Mutating a minibinder against a ChbG/HpnK family deacetylase

A tryptophan on one of this deacetylase's helices offers a binder a broad aromatic surface. Charged side chains lie around it, and a nearby loop presents aspartate, histidine, proline and asparagine in succession.

Target sequence: MKDIVEKLGYLPTDKLLIIHADDAGLCFAENEATKKALEKGIVNSTSIMMPCSWAYEMAVYAKENPQFDYGIHLTLTCEWKNYKFGPVLSAAEVPSLVDKNGHFYPKRAMVKQNVNPSEVKKELKAQIELAIAWGVKPTHLDSHMFCLGLTKEIINVYRELGKEYNLAIFLSKQLLGDFNMETEKYILDTDFTIESVFTGEWKWFDGAGLDAYYKHAIESLQNGINIILIHPAFNNEEMQWVAIDHPNFGAEWRQVDFDFFTDKSTQKLLKEKEVKLITWRDIKKVLS

Starting minibinder, 64 residues: MTALEERAKKIYLAAFYESDDLTSEDFDKYAKEFVDMAIEKIEEGYSNSDIKDFLKEFMRKLEK

All structures and binding effects here are model predictions, and none is an experimental finding. Each round mutates the reference, meaning the best binder so far, and is compared with it.

1. Would you keep the Tyr17Glu variant or drop it? Prediction: drop it; binding suffers. Tyr17, in the binder's first helix, rests against His246, Asn248 and Phe249 of the target loop. With glutamate, the model cannot place the binder reliably. A negative charge may be unwelcome so near the target's Asp245.

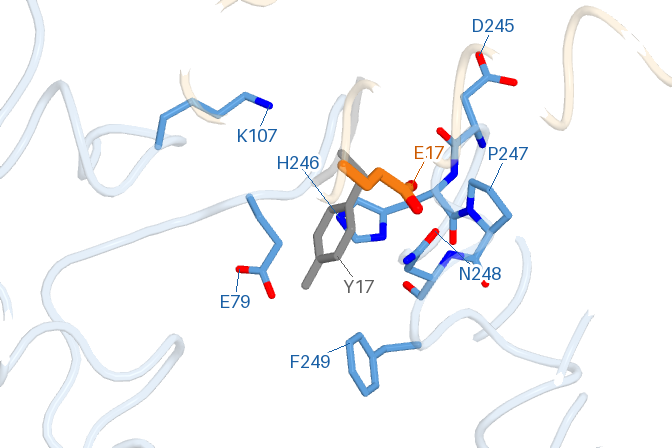
Tyr17Glu, overlaid on the earlier pose near target His246, Asn248 and Phe249, with the old side chain gray, the new one orange and target residues blue. Dashes in these pictures mark polar contacts in a single prediction; the discussion ignores those that don't recur across predictions.

2. Is binding up, down or flat after Glu18Arg? Prediction: down. Glu18, also in the first helix, hydrogen-bonds to target Asn248, while the arginine variant has no dependable pose. Arginine is longer, oppositely charged and unable to accept a hydrogen bond through its side chain, any of which could matter.

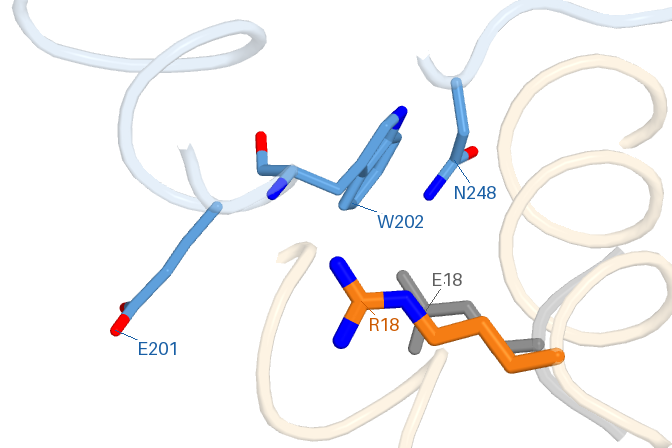
Glu18Arg, overlaid on the earlier pose beside target Glu201, Trp202 and Asn248.

3. Claim: the Ala31Arg variant is a better binder than the reference. Agree or disagree? Prediction: agree, it binds far better. Ala31, in the second helix, has no lasting contact with the target, and arginine brings a positive charge near target Lys81, which would ordinarily repel it. Elsewhere, binder Ser19 gains a hydrogen bond to target Lys107, and binder Asp20 leaves target Ala109. These small shifts do not explain so large a gain. Arg31 is carried forward.

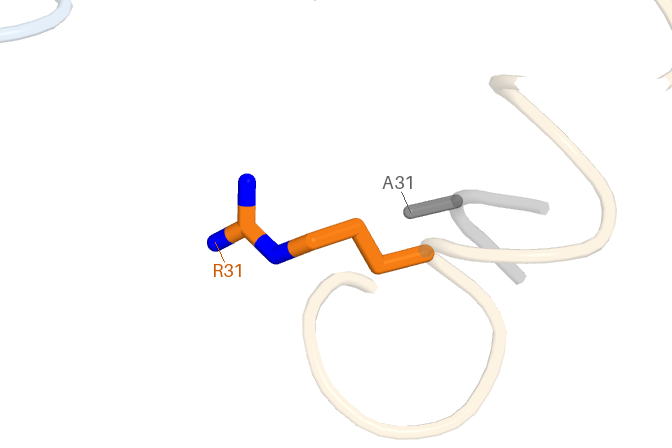
Ala31Arg, with no target residue close enough to be drawn.

4. How does the variant with Lys10Thr and Phe16Arg bind compared with the reference? Prediction: it binds far more weakly. Both positions are in the first helix, where Lys10 forms a salt bridge with target Asp206, and Phe16 lies against target Lys107 and hydrogen-bonds to it through the backbone. The variant finds no trustworthy placement. Threonine cannot make the salt bridge, and arginine may repel Lys107, but this round cannot separate the two effects.

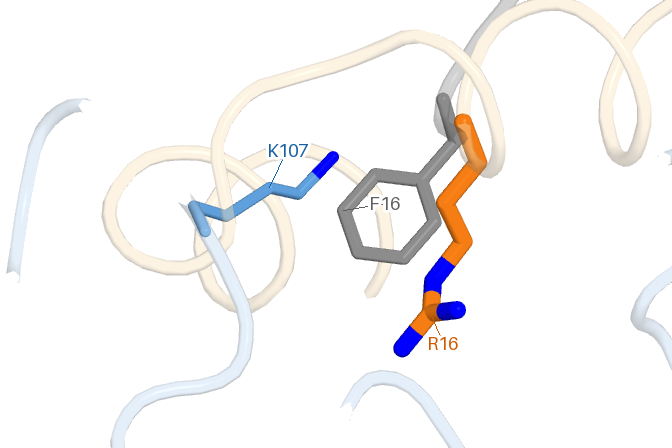
Phe16Arg, overlaid on the earlier pose next to target Lys107.

5. What verdict would you give Lys32Asp? Prediction: unfavourable; binding goes down. Neither side chain at this second-helix position keeps a contact with the target. Binder Ser19 loses its new hydrogen bond to target Lys107, and binder Asp20 returns to target Ala109. The charge reversal may act indirectly, through the binder's shape or overall charge.

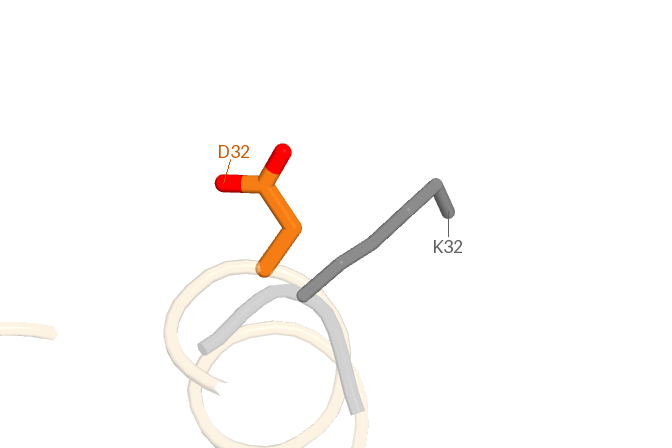
Lys32Asp, with no target residue within drawing range.

6. Would you keep the Tyr17Phe variant or drop it? Prediction: either way; binding hardly shifts. Phenylalanine covers the same target residues as tyrosine, namely His246, Asn248 and Phe249, which suggests that the hydroxyl contributes little. The reference retains Tyr17.

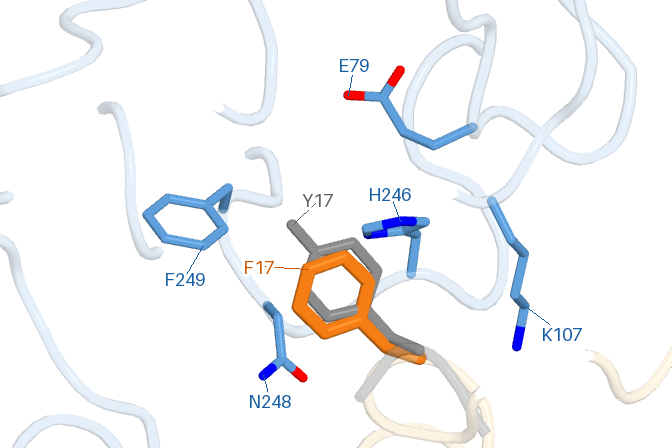
Tyr17Phe beside target His246, Asn248 and Phe249.

7. Up, down or flat: binding after Tyr17Asn? Prediction: up. Asparagine gives up the ring's contact with target Phe249 but still touches His246 and Asn248, and it adds hydrogen bonds to His246 and the backbone of Asn248. Taken with the glutamate and phenylalanine variants, this suggests that the loop accepts a neutral ring but prefers a small, uncharged hydrogen-bonding group. Asn17 joins the reference.

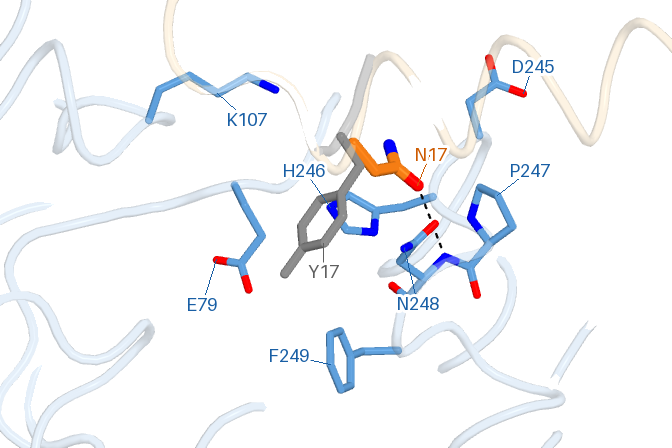
Tyr17Asn against the target loop from Asp245 to Phe249.

8. Claim: the variant with Leu13Phe and Lys52Arg binds better than the reference. Agree or disagree? Prediction: disagree; it binds far worse. Phe13, in the first helix, meets target Asp245 and Pro247 as leucine does, and Arg52, in the third, meets target Trp202 as lysine does. Among other shifts, binder Asp28 gains a salt bridge with target Lys81, while binder Ser19 loses its side-chain bond to target Lys107 and binder Thr23 leaves target Met110. The bulkier residues may nudge the binder out of position, but the contacts single out neither mutation.

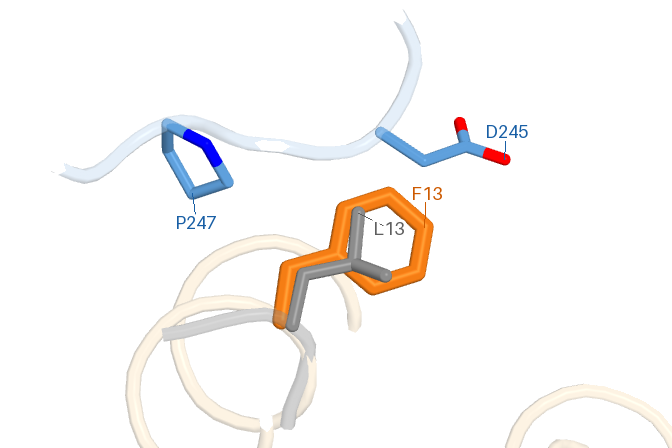
Leu13Phe next to target Asp245 and Pro247.

9. Describe how the Lys10Glu variant binds compared with the reference. Prediction: it binds much more weakly. The mutation replaces the binder's salt-bridge partner for target Asp206 with a like charge, and no reliable pose emerges. As a single change, it supports the inference that this part of the target wants a positive charge at binder position 10.

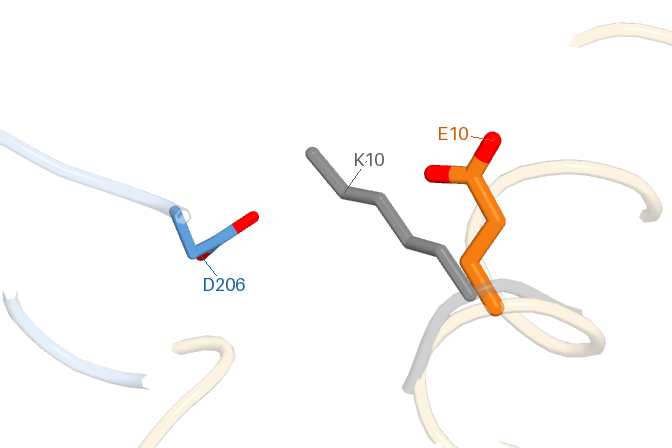
Lys10Glu, overlaid on the earlier pose by target Asp206.

10. What verdict would you give Lys52Phe? Prediction: favourable; binding goes up. Lys52 touches only target Trp202, whereas phenylalanine lies against both Trp202 and Lys203. A neutral ring probably suits the indole and the lysine's hydrocarbon stem better than another positive side chain does. Binder Asp53 gains a salt bridge with target Lys203. The bonds to the target loop also rearrange: binder Asn17 trades its two earlier ones for a new bond to Asn248, the backbone of binder Ala14 bonds to Asn248 too, and binder Glu18 lets go. Phe52 is carried forward.

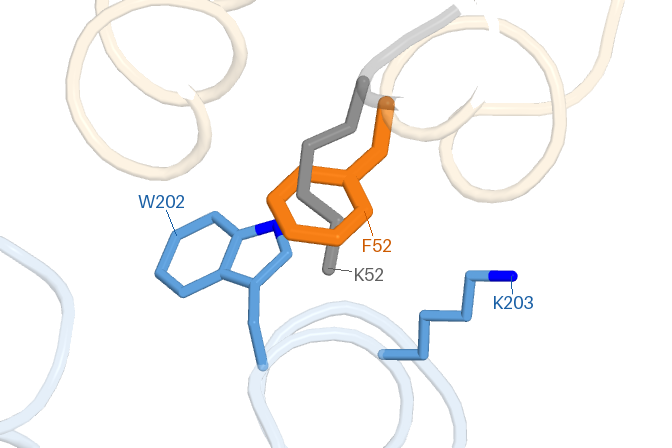
Lys52Phe with target Trp202 and Lys203.

11. Would you keep or drop the variant with Glu18Ile and Asp53Ser? Prediction: drop it; binding suffers badly. Glu18 now only grazes target Trp202 and Asn248, and isoleucine just brushes Asn248. In the third helix, serine gives up Asp53's salt bridge with target Lys203. Binder Ser19 and Asp21 gain hydrogen bonds, but the links from binder Ala14 to target Asn248, Phe16 to target Lys107 (side-chain packing) and Asp20 to target Arg108 disappear. Losing the Lys203 bridge is a plausible cause, though the mutation at 18 could share the blame.

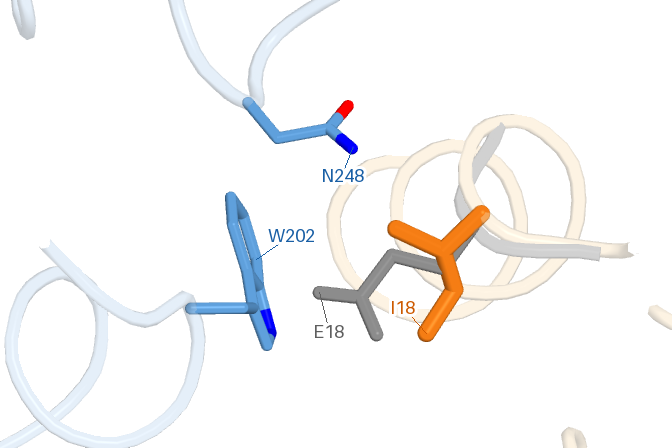
Glu18Ile near target Trp202 and Asn248.

12. Is binding up, down or flat after Asp20Phe? Prediction: down. Asp20, in the loop after the binder's first helix, forms a salt bridge with target Arg108. Phenylalanine instead presses against target Arg108, Ala109 and Leu150. Binder Ile11 also reaches target Trp202, while binder Asn17 stops packing against target Asn248. The added nonpolar contact apparently fails to make up for removing a charged residue from this loop.

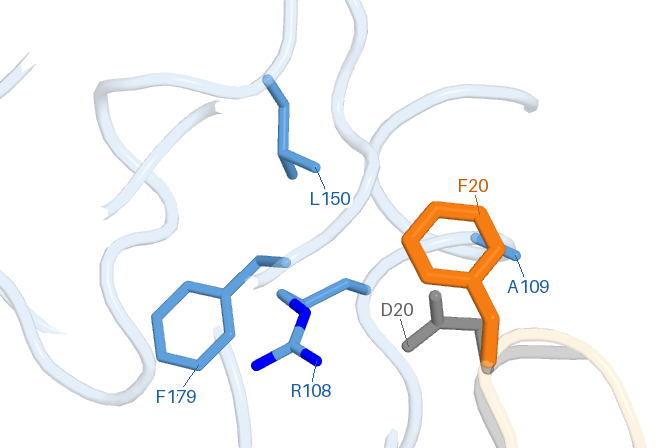
Asp20Phe among target Arg108, Ala109, Leu150 and Phe179.

13. Claim: the variant with Lys10Arg and Ser24Asp binds better than the reference. Agree or disagree? Prediction: agree, it binds better. Lys10 by now rests on target Trp202, and arginine keeps that contact while adding a salt bridge to target Glu252. Position 24, in the second helix, stays clear of the target as either residue. Binder Ser19 and the Leu22 backbone gain hydrogen bonds to target Lys107, and binder Ser49 gains one to target Lys203. Some packing is lost, as is the bridge from binder Asp20 to target Arg108, so that bridge seems dispensable. Arginine offers the more visible explanation, but neither mutation is tested alone. Both enter the reference.

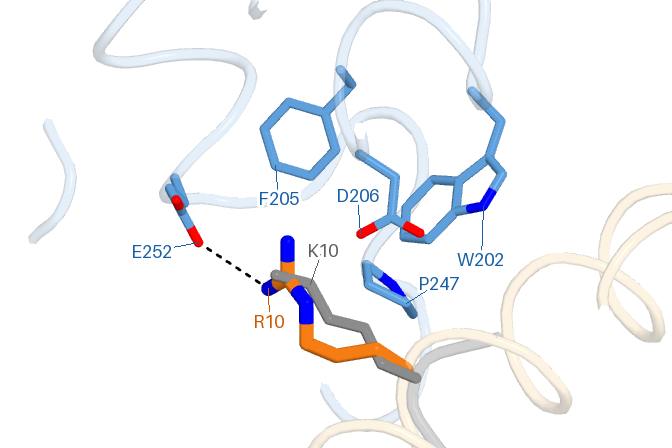
Lys10Arg surrounded by target Trp202, Phe205, Asp206, Pro247 and Glu252.

14. How does the variant with Phe16Asp and Asp53Phe bind compared with the reference? Prediction: it binds far more weakly. Asp16 keeps the backbone hydrogen bond to target Lys107 and adds a salt bridge to it, but Phe53 loses the bridge to target Lys203 and finds no steady partner. The bonds of binder Asn17 and Glu18 to the target loop reshuffle, and binder Ser19 loses its side-chain bond to Lys107. Both variants that remove Asp53 fare badly, which points toward that residue, although each carries a second mutation.

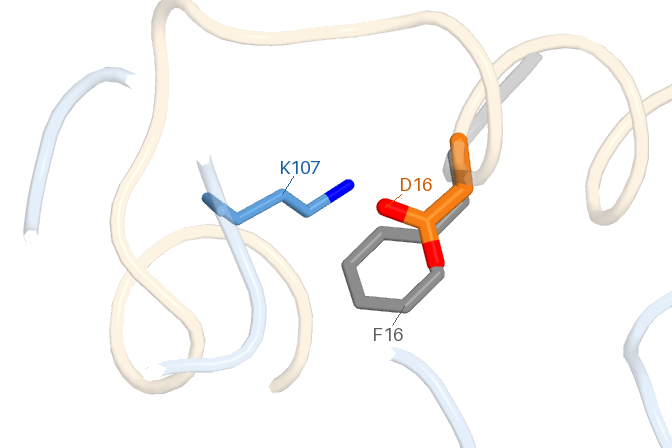
Phe16Asp beside target Lys107.

The best design overall comes from round 13 and carries Lys10Arg, Tyr17Asn, Ser24Asp, Ala31Arg and Lys52Phe. It is predicted to bind far better than the starting design, with a confidently modelled interface.

Final sequence: MTALEERAKRIYLAAFNESDDLTDEDFDKYRKEFVDMAIEKIEEGYSNSDIFDFLKEFMRKLEK

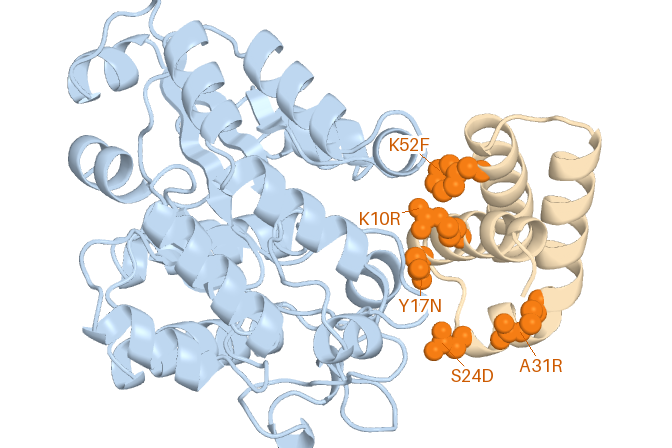
The final complex, with the target pale blue, the binder pale orange and side chains that differ from the start shown as orange spheres.

Around target Trp202, the predictions favour a long positive side chain at binder position 10, where arginine also reaches target Glu252, and an aromatic ring at 52, with Ala14 packed alongside. Target Lys203 appears to want an acidic partner at binder position 53, supported by Ser49, while binder Asn48 hydrogen-bonds to target Asp206.

Along the target loop from Asp245 to Asn248, they favour a small neutral amide at binder position 17, with Leu13 against target Pro247 and Lys9 paired with target Asp245. Target Lys107 is held largely by the binder's backbone at 16, 19 and 22, and binder Asp21 meets target Met110 and Gln113. Arg31 is also favoured, for reasons the contacts leave unclear.

The predictions argue against glutamate at binder positions 10 and 17, arginine at 18, phenylalanine at 20 and aspartate at 32. On the weaker evidence of paired mutations, they also advise against enlarging Leu13 or replacing Phe16 or Asp53.